Side-chain edits in a minibinder against pilin

The starting design is a helical minibinder of 67 residues that lays its second and third helices against the strands and neighbouring loops of a pilin from Gammaproteobacteria.

Target sequence: MQRAHAEVAAYKSAVEEYLSKGQTSITNTELGYTPSNVTATAGGDIASFIADGSGSLEVTMGGNASPLVSGARITVLRSAEGVWSCDVDESGAASWRDSYMPAGCF

Starting binder sequence: QSVYDRAREEAKRLFPKQSTIATVYINLFRAEVIKRGLDPDSPEVERFMMEKLEPLLARFARRLAAQ

Here is the predicted structure of the unmutated complex.
Amino acid sequence: MQRAHAEVAAYKSAVEEYLSKGQTSITNTELGYTPSNVTATAGGDIASFIADGSGSLEVTMGGNASPLVSGARITVLRSAEGVWSCDVDESGAASWRDSYMPAGCF
Amino acid sequence: QSVYDRAREEAKRLFPKQSTIATVYINLFRAEVIKRGLDPDSPEVERFMMEKLEPLLARFARRLAAQ
Repeated sequence: MQRAHAEVAAYKSAVEEYLSKGQTSITNTELGYTPSNVTATAGGDIASFIADGSGSLEVTMGGNASPLVSGARITVLRSAEGVWSCDVDESGAASWRDSYMPAGCF
Repeated sequence: QSVYDRAREEAKRLFPKQSTIATVYINLFRAEVIKRGLDPDSPEVERFMMEKLEPLLARFARRLAAQ
């Protein structure tokens, strides 16, 4: 969980750069995003941003991730005011425990 | 007042520290509805938004109780 969160969070600066240019449609190629060994292959772009600058980066645990967390979703979100946050949806995971929560995620 | 405004206000009231997360999800949901050519203010879409929001807020409540 923590590594996947850190990997996704590393793309925040690229998002900020594109948003500063007024671009909200941001592809995986533009981000330089490639799935890691612990995330599922993306079915599309991980970024979803709208005109007010709010949006999210989302990945699903998979690949070589533990079966206990595979299927959990990590979403790193930006408000229109530029505040970043992190949400974990554990509903896809087989046996979630609160100790799996990355630091800085809710 | 739209259902989206009421939902954002309720999330702020119940979960002041997590309301930014809920607000962004609500805004992205509305934007996706418009992108698909649907009416974001139709009763069917508003009900669907609430059906998606309820599990999110329940998850927030469960996690706060576990702290």

On binder helix 2, Ile21, Val24 and Tyr25 gather around target Leu77, while Leu28 and Ala31 reach target Ile50. On helix 3, Arg59, Arg62 and Arg63 face the target's acidic Asp87, Asp89 and Glu90. Binder Gln18, Phe60, Arg63 and Leu64 surround target Phe106. All structures and outcomes here are computed by a model, and none has been checked by experiment.

The first mutant combines R62K and R63F, and computed binding goes down sharply. Both arginines formed salt bridges with target Glu90, and binder Arg63 also hydrogen-bonded to the backbone of target Val88 and Phe106. A phenylalanine side chain can do neither, a plausible cause, although the model cannot place this mutant reliably.

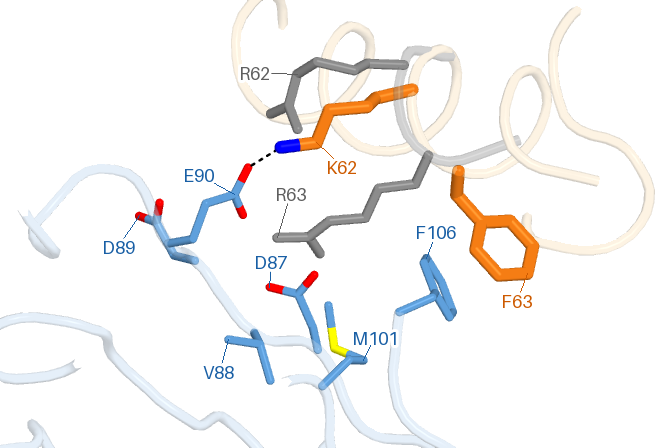
R62K and R63F near target Val88, Glu90 and Phe106, with old side chains gray, new ones orange and target residues blue. Each close-up shows one of several predicted models, with close polar atoms joined by dashes; only those that persist from model to model count as bonds in the text.

L14R with T20R is predicted to be helpful. Binder Thr20 only grazed target Ser79 and Ser85, whereas the longer arginine lies against target Ser79 and Val83. Position 14 has no lasting contact either way, so Arg20 is the likelier contributor, though neither edit is tested alone. Both are carried forward.

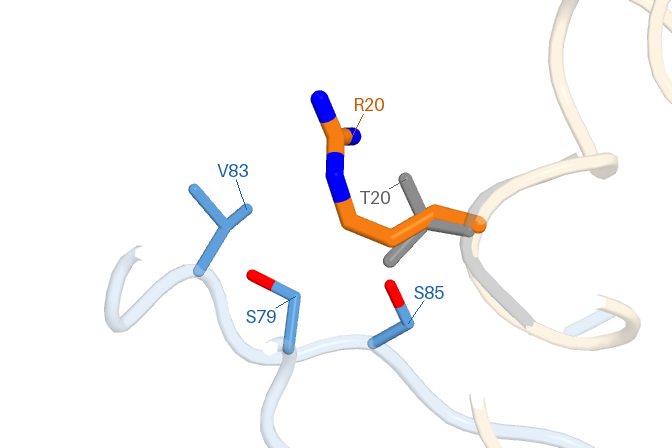
T20R beside target Ser79, Val83 and Ser85.

Y25H with L64I leaves computed binding about level. Histidine keeps tyrosine's hydrogen bond to target Asp87 and its contact with Leu77, but loses Thr75. Binder Ile64 only brushes target Phe106, and binder Val24 leaves target Ser79. Those contacts seem dispensable here, but neither edit is kept.

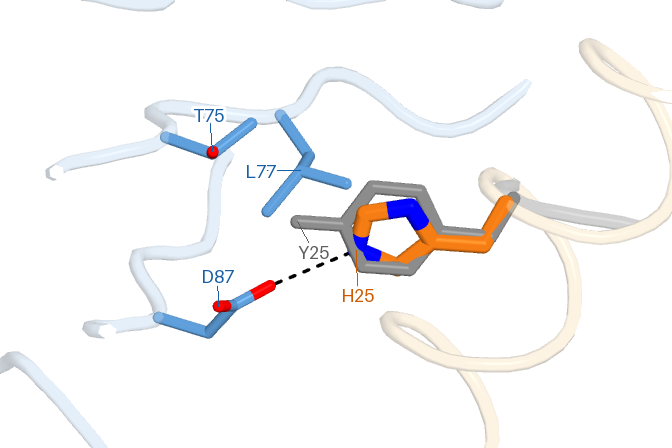
Y25H with target Thr75, Leu77 and Asp87.

With I21L and F60K, the design is far less likely to bind, by the model, and no dependable pose emerges. Binder Ile21 fitted against target Leu77, Ser85 and Asp87, and binder Phe60 against target Phe106. Different branching at the first site or a charge at the second could spoil the fit.

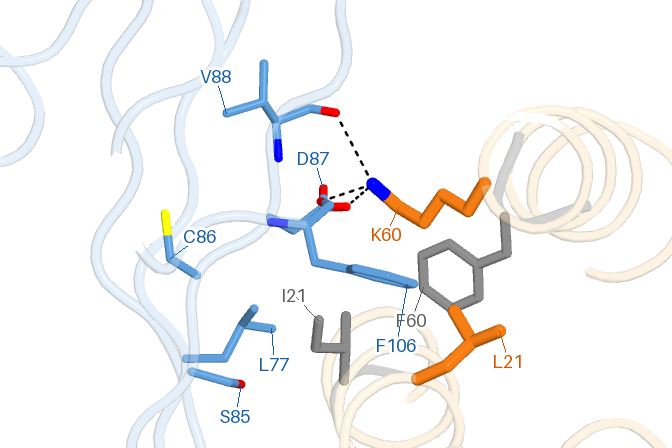
I21L and F60K among target Leu77, Ser85, Asp87 and Phe106.

The pair L28F and F60W is predicted to be very harmful. Binder Leu28 rested on target Ile50 and Gly55, and binder Phe60 on target Phe106. Both replacements are hydrophobic but larger, suggesting crowding, though the complex is too uncertain to show it.

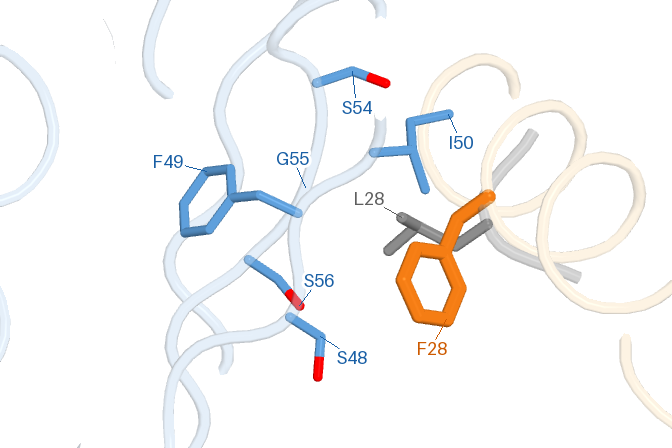
L28F near target Ser48, Ile50 and Gly55.

Q18K and L64E together lower computed binding. Lysine still touches target Phe106 as glutamine did, but binder Glu64 loses leucine's contact with that ring, and binder Phe60 also comes away. A carboxylate probably makes a poor neighbour for this nonpolar patch.

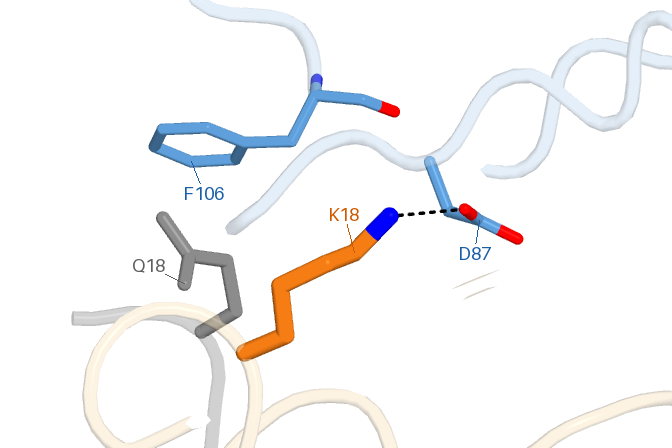
Q18K with target Asp87 and Phe106.

A mutant carrying L28K, L56F, F60M and L64R is less likely to bind, by the model. Binder Lys28 gains hydrogen bonds to target Ser48 and Ser56, and binder Phe56 settles against target Asp87. However, Met60 and Arg64 largely give up target Phe106, and contacts with target Thr75 and Met101 are lost too. The losses appear to outweigh the gains.

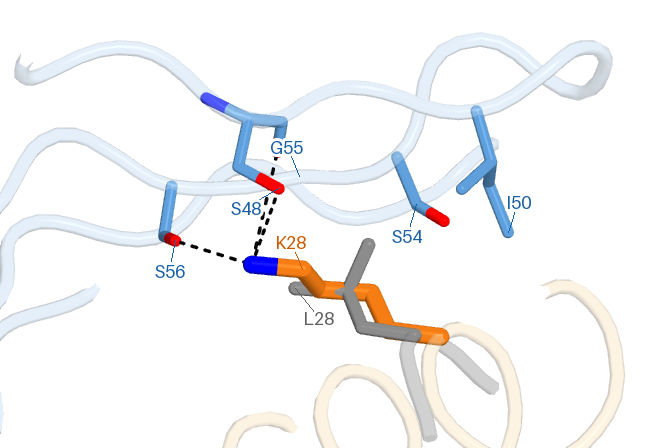
L28K among target Ser48, Ile50, Gly55 and Ser56.

With R20L and R63M, computed binding falls steeply. Leucine retains the contacts with target Ser79 and Val83 and adds Ser85. Methionine still meets target Phe106 but loses arginine's salt bridge and backbone hydrogen bonds, while binder Phe60 and Leu64 leave the ring. Binder Arg63 may therefore hold its neighbours in place.

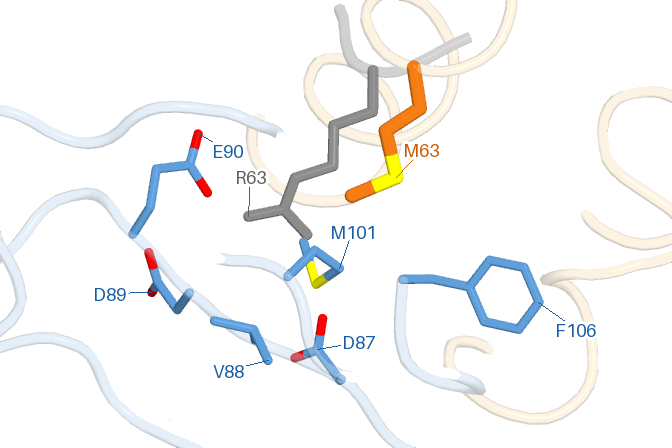
R63M near target Val88, Glu90, Met101 and Phe106.

I21H with Y25G is predicted to be strongly harmful. Glycine removes the ring that covered target Thr75, Leu77 and Asp87, and histidine meets target Phe106 instead of isoleucine's strand site. The binder shifts, and its Arg20 loses target Ser79 and Val83, suggesting that the original pair positions helix 2.

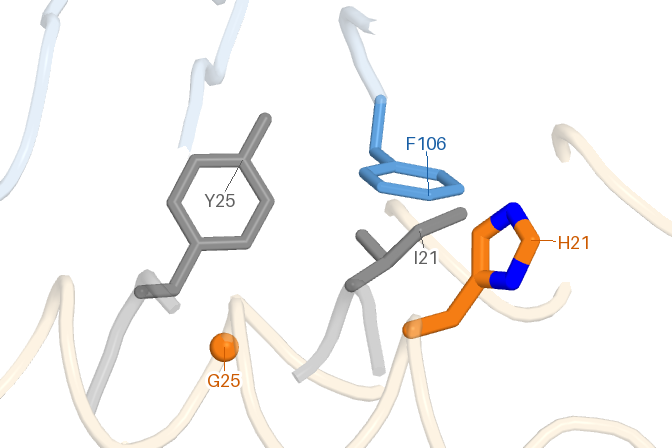
I21H and Y25G with target Phe106, the two binders superimposed.

Combining L28F, F60E, R62Y and R63K makes the design much less likely to bind, by the model, which finds no convincing placement. The edits enlarge the side chain beside target Gly55, put an acid by target Phe106 and remove both arginines paired with target Glu90. Their effects cannot be separated.

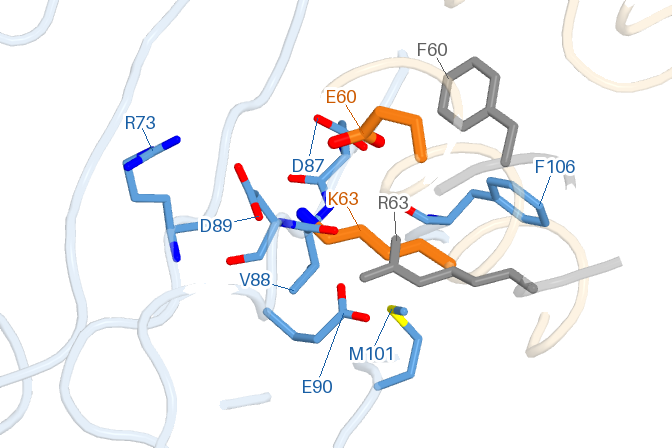
R63K and F60E overlaid on the earlier design, near target Val88, Glu90 and Phe106.

V24A, N27T, R59L and F60I send computed binding far down, leaving the pose unresolved. Binder Asn27 made little contact, but alanine offers less than valine to target Leu77, leucine cannot form arginine's salt bridges to target Asp87 and Asp89, and isoleucine offers target Phe106 no aromatic partner. Any of these could matter.

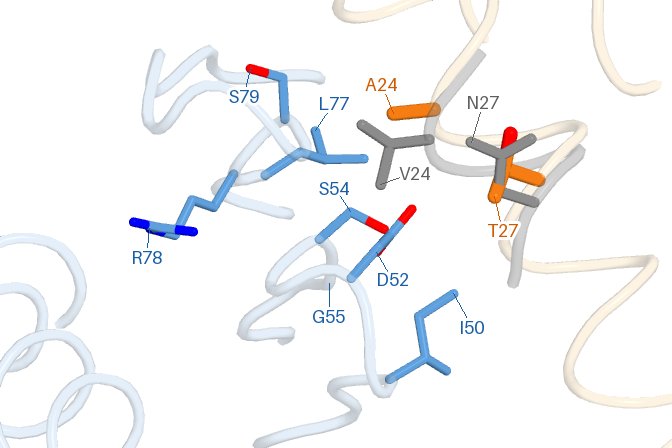
V24A and N27T overlaid on the earlier design, near target Ile50, Gly55 and Leu77.

With Y25H and V45G, computed binding goes up. Histidine again keeps target Leu77 and the bond to Asp87, while position 45 stays off the interface. Binder Leu28 trades target Ile50 for Ser48, and binder Arg59 gains packing against target Val88 but loses its salt bridge to Asp89. These contacts do not clearly explain the gain. Both edits join the best design so far.

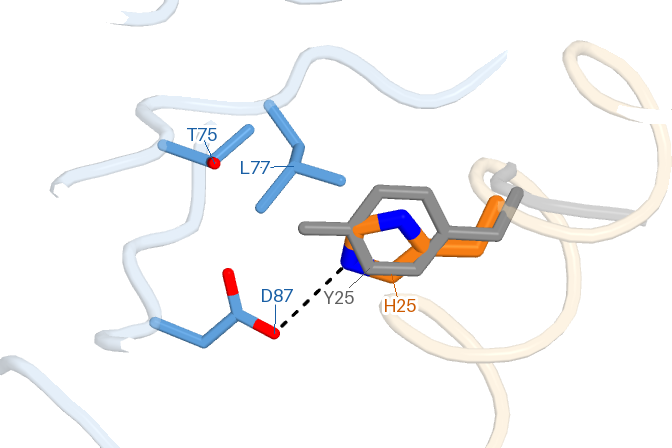
Y25H beside target Thr75, Leu77 and Asp87.

H25Y with R63S is predicted to be harmful. Tyrosine regains target Thr75, but serine keeps none of arginine's contacts, and binder Phe60 loses target Phe106. Since tyrosine and histidine fared similarly in the Y25H and L64I mutant, R63S is the likelier cause.

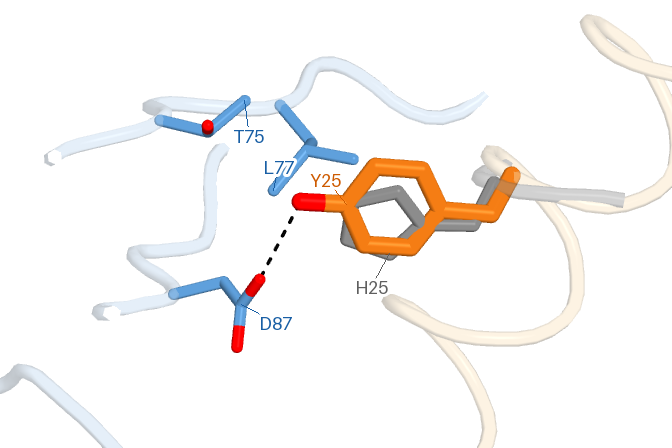
H25Y beside target Thr75, Leu77 and Asp87.

V24M and F60D produce a large drop in computed binding, with no trustworthy pose. Methionine may be too long for valine's place among target Gly55, Leu77 and Ser79, and aspartate puts a charge where a ring met target Phe106.

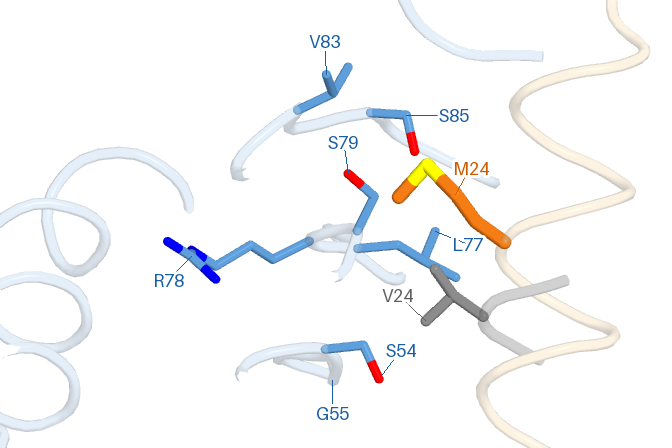
V24M among target Gly55, Leu77 and Ser79.

The mutant with I21R, F60Q, R63E and L64A is far less likely to bind, by the model. Its placement is uncertain, but it plausibly loses hydrophobic cover for target Leu77 and Phe106 and turns attraction to target Glu90 into repulsion.

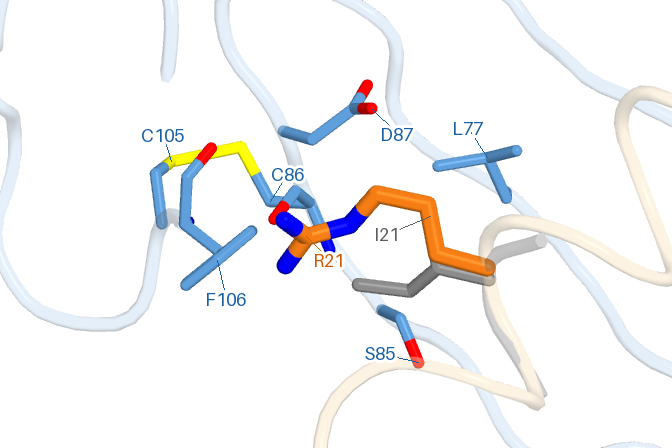
I21R overlaid on the earlier design, near target Leu77, Ser85 and Asp87.

E46A, E51A, E54R and L64I are together predicted to be helpful. The first three positions make no persistent target contact before or after, and isoleucine touches target Phe106 as leucine did. Binder Asn27 gains a hydrogen bond to target Ser54, and binder Arg59 recovers its salt bridge to target Asp89. A more positive helix 3 may suit this acidic surface. All four edits are kept.

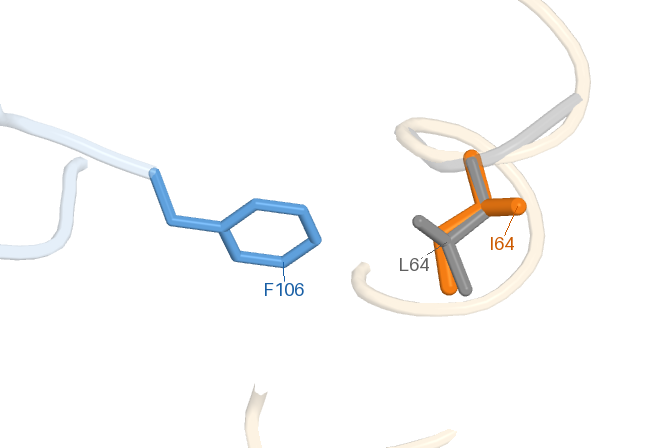
L64I next to target Phe106.

With R20N, L56V, R62D and R63V, computed binding drops greatly, and the model settles on no clear pose. Binder Leu56 was marginal to the interface. Likelier causes are the shorter reach toward target Val83 and the loss of both salt bridges to target Glu90, with an acid now nearby.

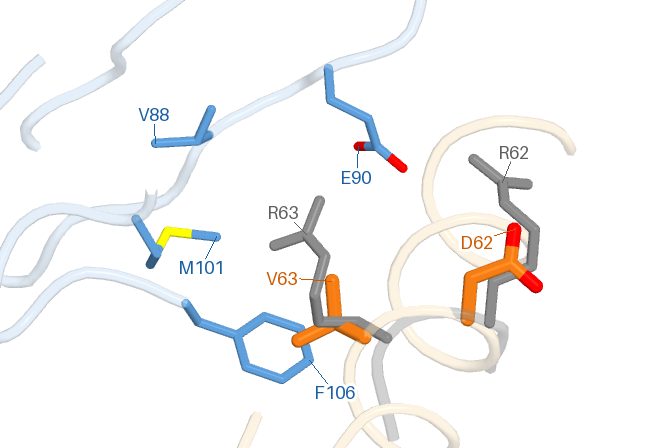
R63V and R62D overlaid on the earlier design, near target Glu90, Met101 and Phe106.

The best design overall carries L14R, T20R, Y25H, V45G, E46A, E51A, E54R and L64I. By the model, it is far more likely to bind than the start, and its interface is confidently predicted.

Final binder sequence: QSVYDRAREEAKRRFPKQSRIATVHINLFRAEVIKRGLDPDSPEGARFMMAKLRPLLARFARRIAAQ

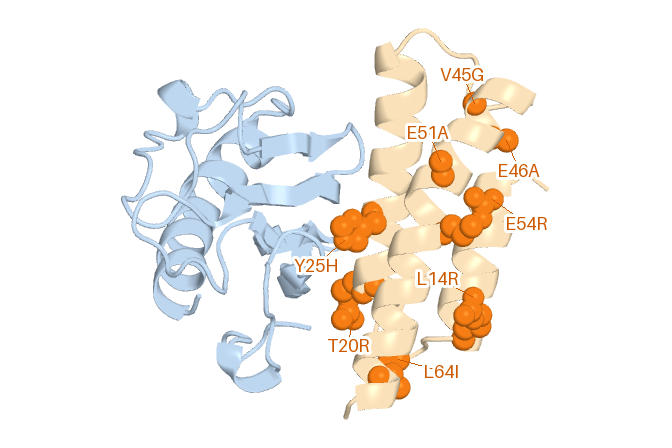
The whole final complex, with the target pale blue, the binder pale orange and side chains that differ from the start as orange spheres.

The predictions favor a binder that covers the target's strands around Leu77 and Gly55 with the aliphatic Ile21, Val24 and Leu28, plus histidine or tyrosine at position 25 to hydrogen-bond with target Asp87. Binder Arg20 extends that surface to target Val83. On helix 3, they favor Arg59, Arg62 and especially Arg63 against the target's acids and exposed backbone, with Phe60 and leucine or isoleucine at position 64 against target Phe106. Fewer acids elsewhere on that helix may also help. Because edits always come in groups, these preferences are inferences, but the predictions argue against reshaping the aliphatic residues of helix 2, replacing binder Phe60 or Arg63, or putting a charge at binder position 60 or 64.